# Fitting an antibody to a VRR-NUC domain

A phenylalanine on one of the target's beta strands lay among the light-chain loops of an antibody, while a nearby helix offered glutamates and a lysine to the heavy chain. The target was a VRR-NUC domain-containing protein from the Bacteroidota/Chlorobiota group, and the binder was an antibody Fv. Every structure and binding effect described here came from prediction, so each is a plausible guess and none is a measurement.

Target sequence: MRESDIQRKILKYLESQGGYAVKVVVANRSGVPDILYCLDGEFWAFEVKSPKGKQSPLQAWNQEQIEKAGGKYFVICSIEEVKQILGEYAKRKGNLQPTPN

Starting design: VH: DVQLQESGPSLVKPSQTLSLTCSVTGDSITARRWSWIRKFPGNRLEYMGFVDYSGDTVYNPSLKSRISITRDTSKNQYYLDLNSVTTEDTATYYCANRQLEYWGQGTLVTVSA VL: DIVLTQSPATLSVTPGNSVSLSCRASQSVGVFLHWYQQKSHESPRLLIKYAAIRESGIPSRFSGSGSGTDFTLSINSVETEDFGMYFCQQDNNRPFTFGGGTKLEIK

In silico complex, binder last:
């Protein structure tokens, strides 16, 4: 399965979980994460790599900038990993009462 | 493959500065964030701090006035300096990347009169 | 500082049996809880990242779960090579902190 196919499946899954997900197609700098995701007011970033893929120096630099700014950065290689992350996150939320607007 | 190796003295006298070197191979030191961790007798681990991509540092507040982490990009090395050591600074010191995916072998430093 | 409390401090097990190790955080760390193994005379080894994701090369008998404040590392059918120390570590909040460890030893 191509990396672009994996990214498309991840986007669809993230949209199904709530929040706002977007694939980065064009950016003003190199090595930006593939997917940006706003969940519960937090900035989440997903970098998708092949199982043997390595994070490049530019990707590592972008991860540092995002984390320094308070964002959350995940390096993942499959939709299953994204589902595991969101599944664990949802268990915490499943035990909380939502605050009415 | 990224490899890290600590080097430095194994014995330091109280009140002196503990100085260690981490030599990095398989990756450029300027491309990542690099950290120091120590393990005390009794298996307690402490995250001491890291240096980021731009050379800025983040230190554990418990060490703030005594710790310095620096880099030499021409040697692909980064360093720990810990000032005014006491016997309570006796520990095994590790270098690692900020995310703690790659670790050095560790070096035991004993602080003793 | 976020305190990570690991229990039990020592766990004795016969090889082939399964165990669970607990890590409890003093406040939520989301999914930013990671598990490490350290055997005698070795450096720590990353086992589980983001609470539940096995690191590449880690046997499938290791698994993690939890989010927020309560986390579990499970080892199905413990093997003799699994004996050693296990640490949880959080990097959600600075300073980053480790749990006090659980020693897994042969019964």
């Amino acid at each position: 399965m191509r990396e672009s196919d994996i990214q498309r499946k991840i986007l669809k899954y993230l949209e199904s979980q709530g929040g706002y997900a977007v694939k980065v197609v064009v950016a003003n700098r190199s090595g930006v994460p593939d997917i940006l995701y706003c969940l519960d007011g937090e900035f989440w970033a997903f970098e998708v790599k092949s199982p043997k893929g390595k994070q490049s120096p530019l990707q590592a630099w972008n991860q540092e900038q995002i984390e320094k700014a308070g964002g959350k950065y995940f390096v993942i290689c499959s939709i299953e990993e994204v589902k595991q992350i969101l599944g664990e996150y949802a268990k915490r939320k499943g035990n909380l009462q939502p605050t009415p607007n | 493959d990224v490899q890290l190796q600590e080097s430095g003295p194994s014995l330091v006298k109280p009140s002196q500065t503990l100085s260690l070197t981490c030599s990095v191979t398989g990756d450029s030191i300027t491309a990542r964030r690099w950290s120091w961790i120590r393990k005390f007798p009794g298996n307690r681990l402490e995250y001491m701090g890291f240096v980021d991509y731009s050379g800025d540092t983040v230190y554990n507040p418990s060490l703030k006035s005594r710790i310095s982490i620096t880099r030499d990009t021409s040697k692909n090395q980064y360093y720990l300096d810990l000032n005014s050591v006491t016997t309570e600074d006796t520990a095994t010191y590790y270098c690692a990347n900020r995310q703690l995916e790659y670790w050095g072998q560790g070096t035991l430093v004993t602080v003793s009169a | 500082d976020i305190v990570l409390t690991q229990s039990p401090a020592t766990l004795s097990v016969t090889p082939g049996n399964s165990v669970s190790l607990s890590c409890r955080a003093s406040q939520s760390v989301g999914v930013f809880l990671h598990w490490y193994q350290q055997k005698s005379h070795e450096s720590p080894r990353l086992l589980i990242k983001y609470a539940a994701i096995r690191e590449s090369g880690i046997p499938s008998r290791f698994s993690g779960s939890g989010s927020g404040t309560d986390f579990t590392l499970s080892i199905n059918s413990v093997e003799t090579e699994d004996f050693g120390m296990y640490f949880c570590q959080q990097d959600n909040n600075r300073p980053f902190t480790f749990g006090g460890g659980t020693k897994l030893e042969i019964k």

In each round, a script mutated the running best. Antibody residues are labelled heavy or light, and all others belong to the target. Numbering is sequential along each chain.

## Round 1: Four mutations across both chains

The run began with heavy D52->S + heavy S54->D + light S28->R + light F32->I. Heavy D52 had formed a salt bridge with target K68 and rested against E64, while light F32 lay against K72 and F74. The heavy and light serines only grazed K68 and R92, respectively.

Predicted affinity decreased sharply, and the variant had no reliable binding pose. Losing the salt bridge or the aromatic ring could have been responsible, but the effects could not be separated.

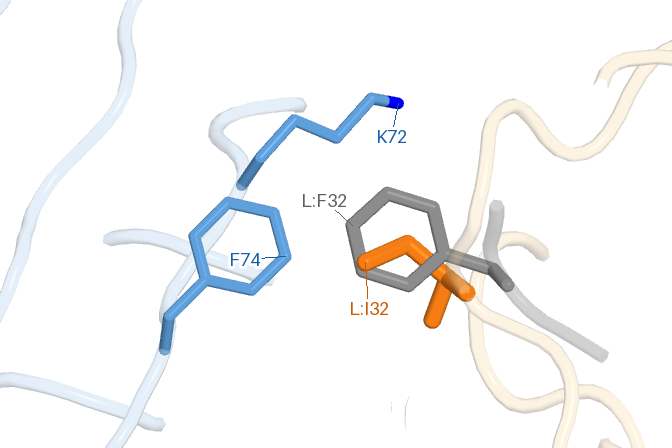
Light F32->I beside target K72 and F74, with the old side chain in gray, the new one in orange and target residues in blue. These views use one predicted model apiece and draw its polar contacts as dashes; some don't hold up in repeat predictions, and the text doesn't count them.

## Round 2: Heavy R98->Y

Heavy R98->Y replaced the CDR-H3 arginine that had formed a salt bridge with target E67. The variant ranked far lower and could not be placed confidently on the target. Tyrosine carries no positive charge, so the loss of that pairing was the likely cause.

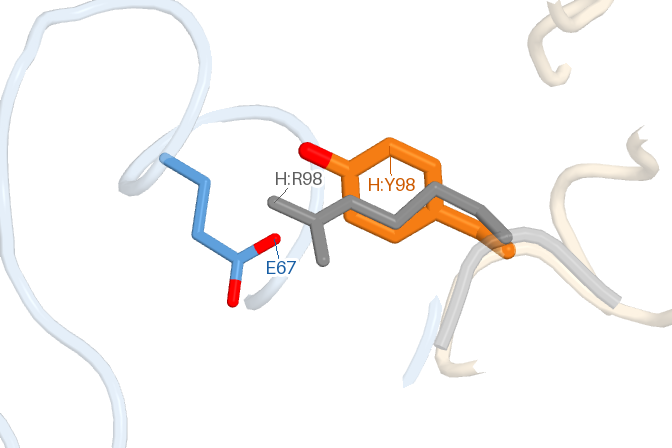
Heavy R98->Y near target E67, overlaid on the earlier pose.

## Round 3: Other side chains at the same four positions

Next came heavy D52->N + heavy S54->G + light S28->L + light F32->W. These again altered the aspartate paired with target K68, the ring against K72 and F74, and the two peripheral serines.

A large decrease in predicted affinity followed, with no convincing pose. Keeping an aromatic residue at light 32 was not enough in this combination. The bulkier ring or the missing charge may have hurt.

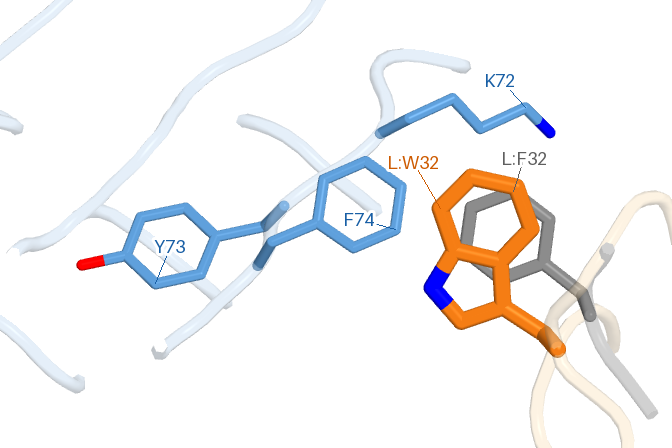
Light F32->W beside target K72, Y73 and F74.

## Round 4: Two aspartates and two trimmed side chains

This round combined heavy A31->D + heavy Y53->F + light I53->V + light N92->D. Heavy A31 had touched target P57, and heavy Y53 had leaned on W61. Light I53 lay against E81 and I85, and light N92 hydrogen-bonded to K72.

Predicted affinity increased, and all four mutations entered the running best. Both aspartates formed salt bridges, heavy D31 with K54 and light D92 with K72. Heavy F53 settled against S56, P57 and A60, and light V53 against E81 and Q84. Elsewhere, heavy D27 replaced heavy D1 as a partner of K54, and heavy R33 lost its bridge to E67 but gained a hydrogen bond to Q63. Pairing acids with the target's lysines plausibly helped, though no single mutation could be credited.

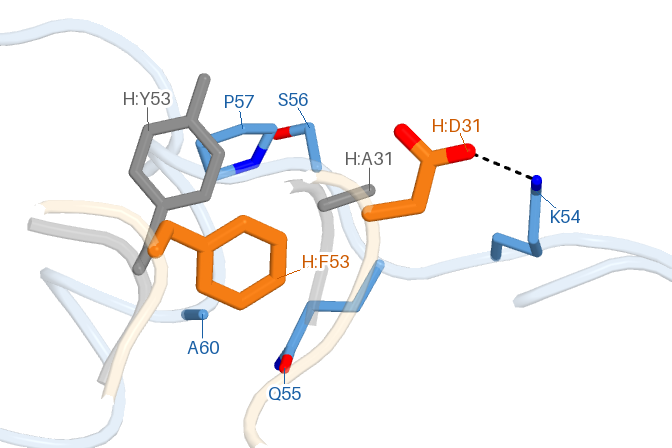
Heavy Y53->F + heavy A31->D near target K54, Q55, S56, P57 and A60, with the two binders superimposed.

## Round 5: Heavy F50->I

Heavy F50->I exchanged a ring that only brushed target E64 for a branched side chain. The design ranked about the same, and the mutation was not kept. The isoleucine made no lasting target contact, while light V53 picked up I85. The ring had apparently contributed little to the interface.

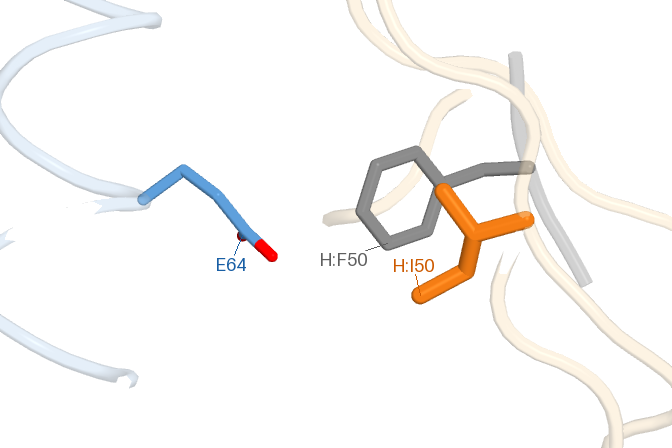
Heavy F50->I beside target E64.

## Round 6: Changes in four loops

The mutations were heavy T30->I + heavy R98->I + light F32->W + light Y50->S. Heavy T30 had skimmed target P57, heavy R98 had paired with E67, and light F32 had covered K72 and F74. Light Y50 lay against F74 and I85 and hydrogen-bonded to the backbone of V75.

This combination ranked far below the running best, and its pose was uncertain. Charge pairing and aromatic packing were disturbed together, so either could have caused the drop.

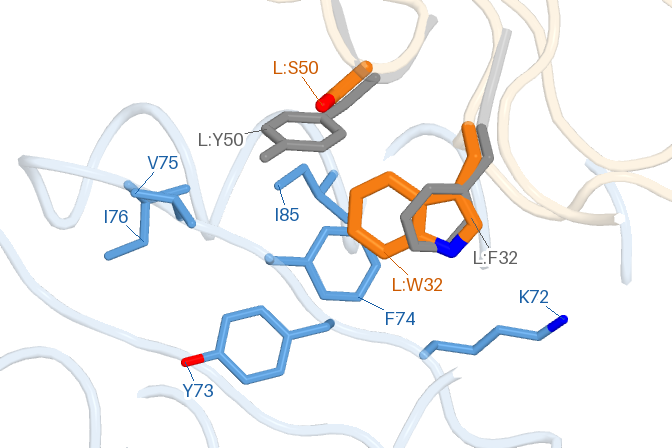
Light F32->W + light Y50->S overlaid on the earlier pose, with target K72 to I76 and I85.

## Round 7: Light Y50->V

Light Y50->V changed only the tyrosine that met target F74, I85 and the V75 backbone. Predicted affinity decreased steeply, and no dependable pose emerged. Valine is hydrophobic, but it has no hydroxyl for a hydrogen bond and was probably too short to fill the ring's place.

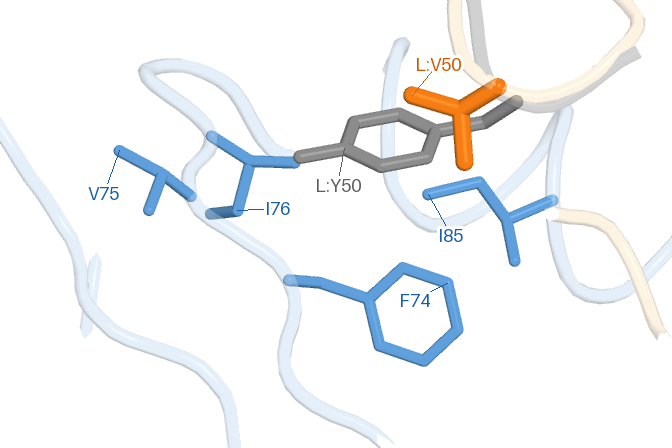
Light Y50->V overlaid on the earlier pose, with target F74, V75, I76 and I85.

## Round 8: Light R94->K

Light R94->K kept the positive charge of a CDR-L3 residue that had formed a salt bridge with target E64. The variant ranked higher and became the running best.

The lysine itself had no stable target contact, but the heavy-chain contacts shifted. Heavy D31 traded its bridge to K54 for packing against P57, and heavy R32 hydrogen-bonded to the Q55 backbone, close to the like charge of K54. Heavy R33 gave up its hydrogen bond to Q63 and a bridge to E64. Releasing E64 may have let the heavy chain sit better, although the contacts did not clearly explain the gain.

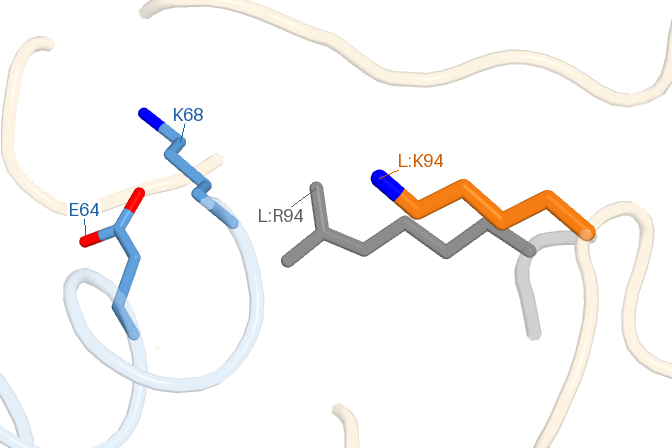
Light R94->K with target E64 and K68.

## Round 9: Heavy D52->N

Heavy D52->N neutralized an aspartate with mixed surroundings: it bridged to target K68 but also pressed against the negatively charged E64.

Predicted affinity decreased. The asparagine lost the bridge and only grazed E64, while heavy D31 returned to K54 and heavy R32 let go of Q55. The attraction to K68 seemed to outweigh any repulsion from E64, so a nearby like charge is not always worth removing.

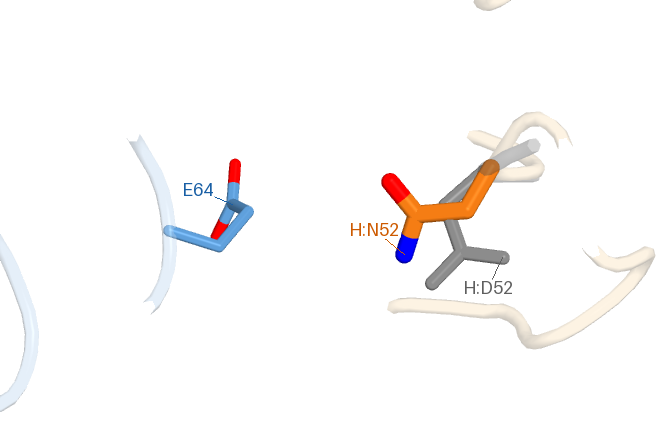
Heavy D52->N beside target E64, with the two binders superimposed.

## Round 10: Heavy R33->D

Heavy R33->D reversed the charge of a residue that, in the running best, lay along target E64 and formed a salt bridge with E67. The design ranked much lower, with no trustworthy pose. An aspartate facing those glutamates would likely have turned attraction into repulsion.

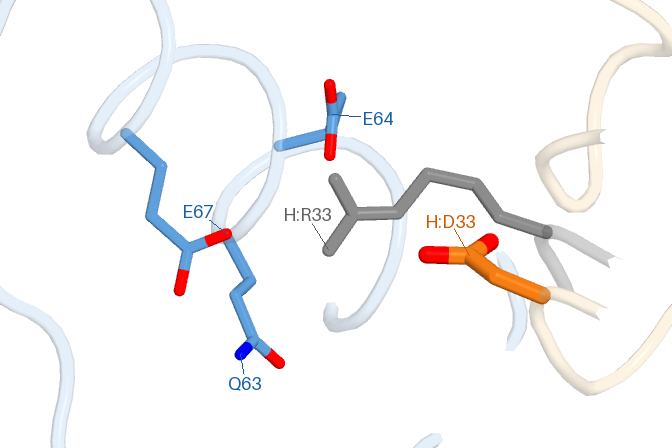
Heavy R33->D near target Q63, E64 and E67.

## Round 11: Light S56->D

Light S56->D added a negative charge where the serine had made only glancing contact with target P51 and K52. Predicted affinity was essentially unchanged, so the serine stayed. The aspartate was just as loosely engaged, presumably too peripheral to form a salt bridge with the lysine.

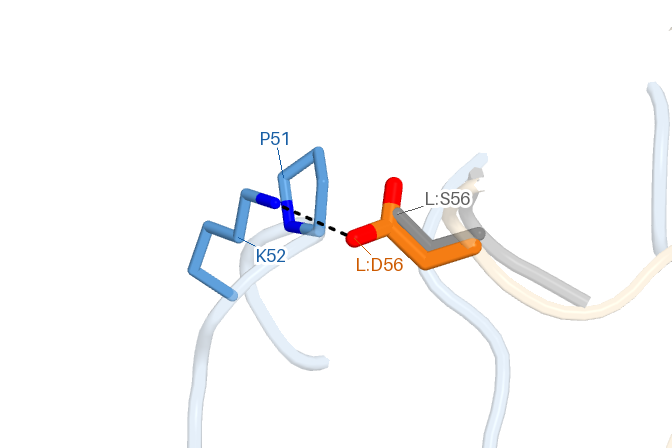
Light S56->D near target P51 and K52.

## Round 12: Heavy I29->V

Heavy I29->V removed one carbon from a CDR-H1 side chain that had no persistent contact with the target. Predicted affinity increased, and the valine was carried forward.

It made no lasting contact either, so the contacts did not explain the result. A subtle change in the loop's internal packing was one possibility.

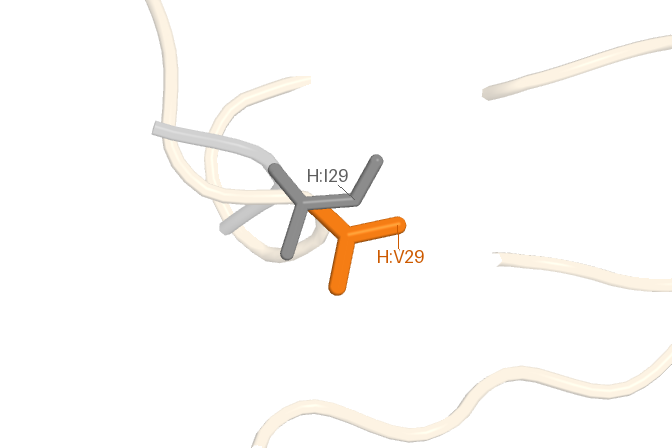
Heavy I29->V, with no target residue close enough to be drawn.

## Round 13: Prolines and aromatic rings in the heavy chain

This round tried heavy S28->P + heavy D31->P + heavy R32->F + heavy F53->Y. Heavy S28 had no regular target partner, heavy D31 touched P57, and heavy R32 bonded to the Q55 backbone near K54. Heavy F53 by now lay against A60, W61 and E64, with its own backbone hydrogen-bonded to E64.

The variant ranked far lower. Heavy P28 found no partner, heavy P31 skimmed Q55, heavy F32 rested on P57, and heavy Y53 met P57 and W61. The hydrogen bonds to Q55 and E64 disappeared, as did one from heavy Q99 to Q63. Those losses, or prolines constraining CDR-H1, could have accounted for the drop.

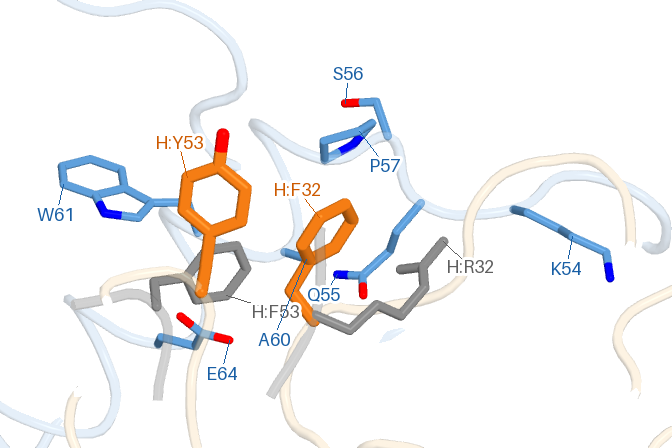
Heavy F53->Y + heavy R32->F with target K54 to P57, A60, W61 and E64.

## Round 14: Light Y50->S

Light Y50->S, part of round 6, now came alone. It kept a hydroxyl where tyrosine had contacted target F74 and I85 and bonded to the V75 backbone.

Predicted affinity decreased greatly, leaving the pose unresolved. Together with round 7, this suggested that neither a small hydrophobic residue nor a small polar one could match the tyrosine's surface and reach.

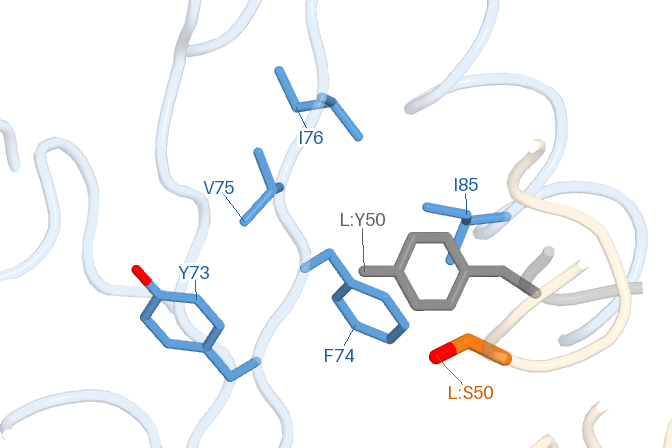
Light Y50->S with target Y73 to I76 and I85.

## Round 15: Heavy F53->N

Heavy F53->N put a small polar side chain in place of the ring lying against target A60, W61 and E64. The result ranked lower than the running best. Asparagine still touched W61 and E64, and its backbone kept the hydrogen bond to E64, but contact with A60 was gone. The ring probably covered this nonpolar patch of the helix more fully.

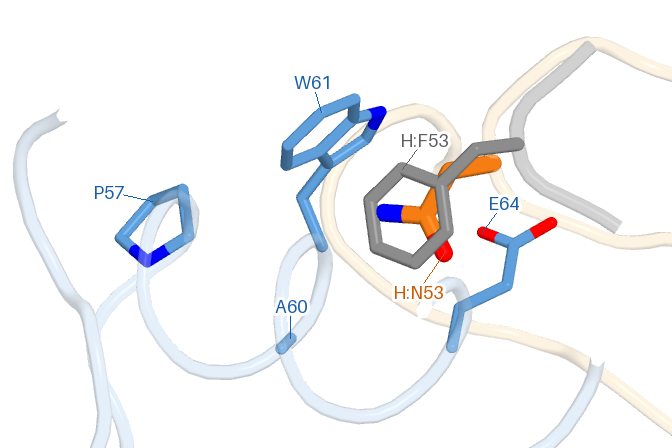
Heavy F53->N with target P57, A60, W61 and E64.

## Round 16: Heavy R32->F

Heavy R32->F isolated one mutation from round 13. The arginine had hydrogen-bonded to the backbone of target Q55 while sitting near the positive K54.

Predicted affinity decreased by a wide margin. The phenylalanine lay against P57, but that packing and the relief of charge repulsion apparently did not repay the lost hydrogen bond. This mutation may therefore have explained much of round 13.

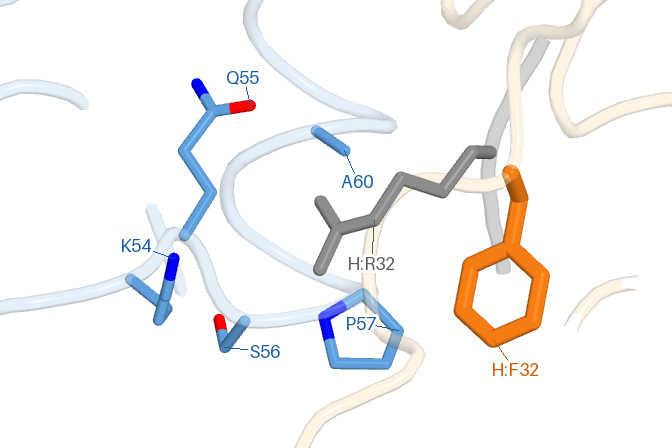
Heavy R32->F with target K54 to P57 and A60.

## The resulting design

The best design overall came from round 12 and ranked far higher than the start. It carried heavy I29->V + heavy A31->D + heavy Y53->F + light I53->V + light N92->D + light R94->K, and its interface was predicted with confidence.

Final design: VH: DVQLQESGPSLVKPSQTLSLTCSVTGDSVTDRRWSWIRKFPGNRLEYMGFVDFSGDTVYNPSLKSRISITRDTSKNQYYLDLNSVTTEDTATYYCANRQLEYWGQGTLVTVSA VL: DIVLTQSPATLSVTPGNSVSLSCRASQSVGVFLHWYQQKSHESPRLLIKYAAVRESGIPSRFSGSGSGTDFTLSINSVETEDFGMYFCQQDDNKPFTFGGGTKLEIK

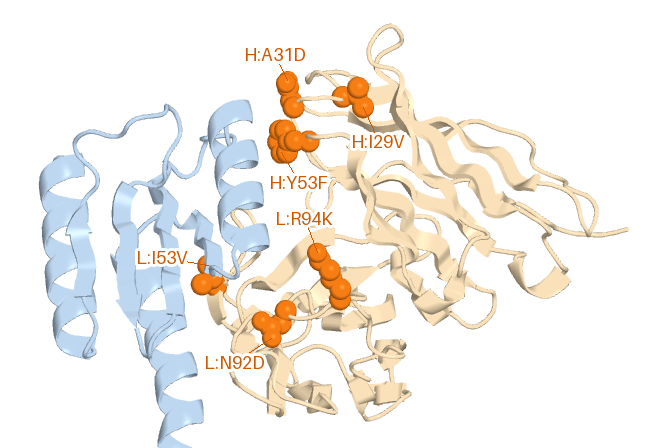
The final complex, with the target in pale blue, the binder in pale orange and side chains that differ from the start as orange spheres.

## What this target wants from a binder

Around target F74, the predictions favored aromatic side chains. The clearest case was light Y50, which reached F74, I85 and the V75 backbone, and where valine or serine sharply decreased predicted affinity. Light F32 covered K72 and F74, and light D92 paired with K72, although neither position was tested alone.

Along the helix facing the heavy chain, the predictions favored complementary charges: arginines at heavy 33 and heavy 98 for E67, and aspartate at heavy 52 for K68. They also preferred phenylalanine to asparagine at heavy 53, over A60 and W61, and arginine to phenylalanine at heavy 32, where it bonded to the Q55 backbone.

The changes to avoid were shrinking the rings at light 50 and heavy 53, removing or reversing those heavy-chain charges, and giving up a salt bridge or hydrogen bond merely to relieve a nearby like charge. Single mutations at glancing contacts made little difference, whereas conservative ones just off the interface, at heavy 29 and light 94, increased predicted affinity for reasons the contacts left unclear.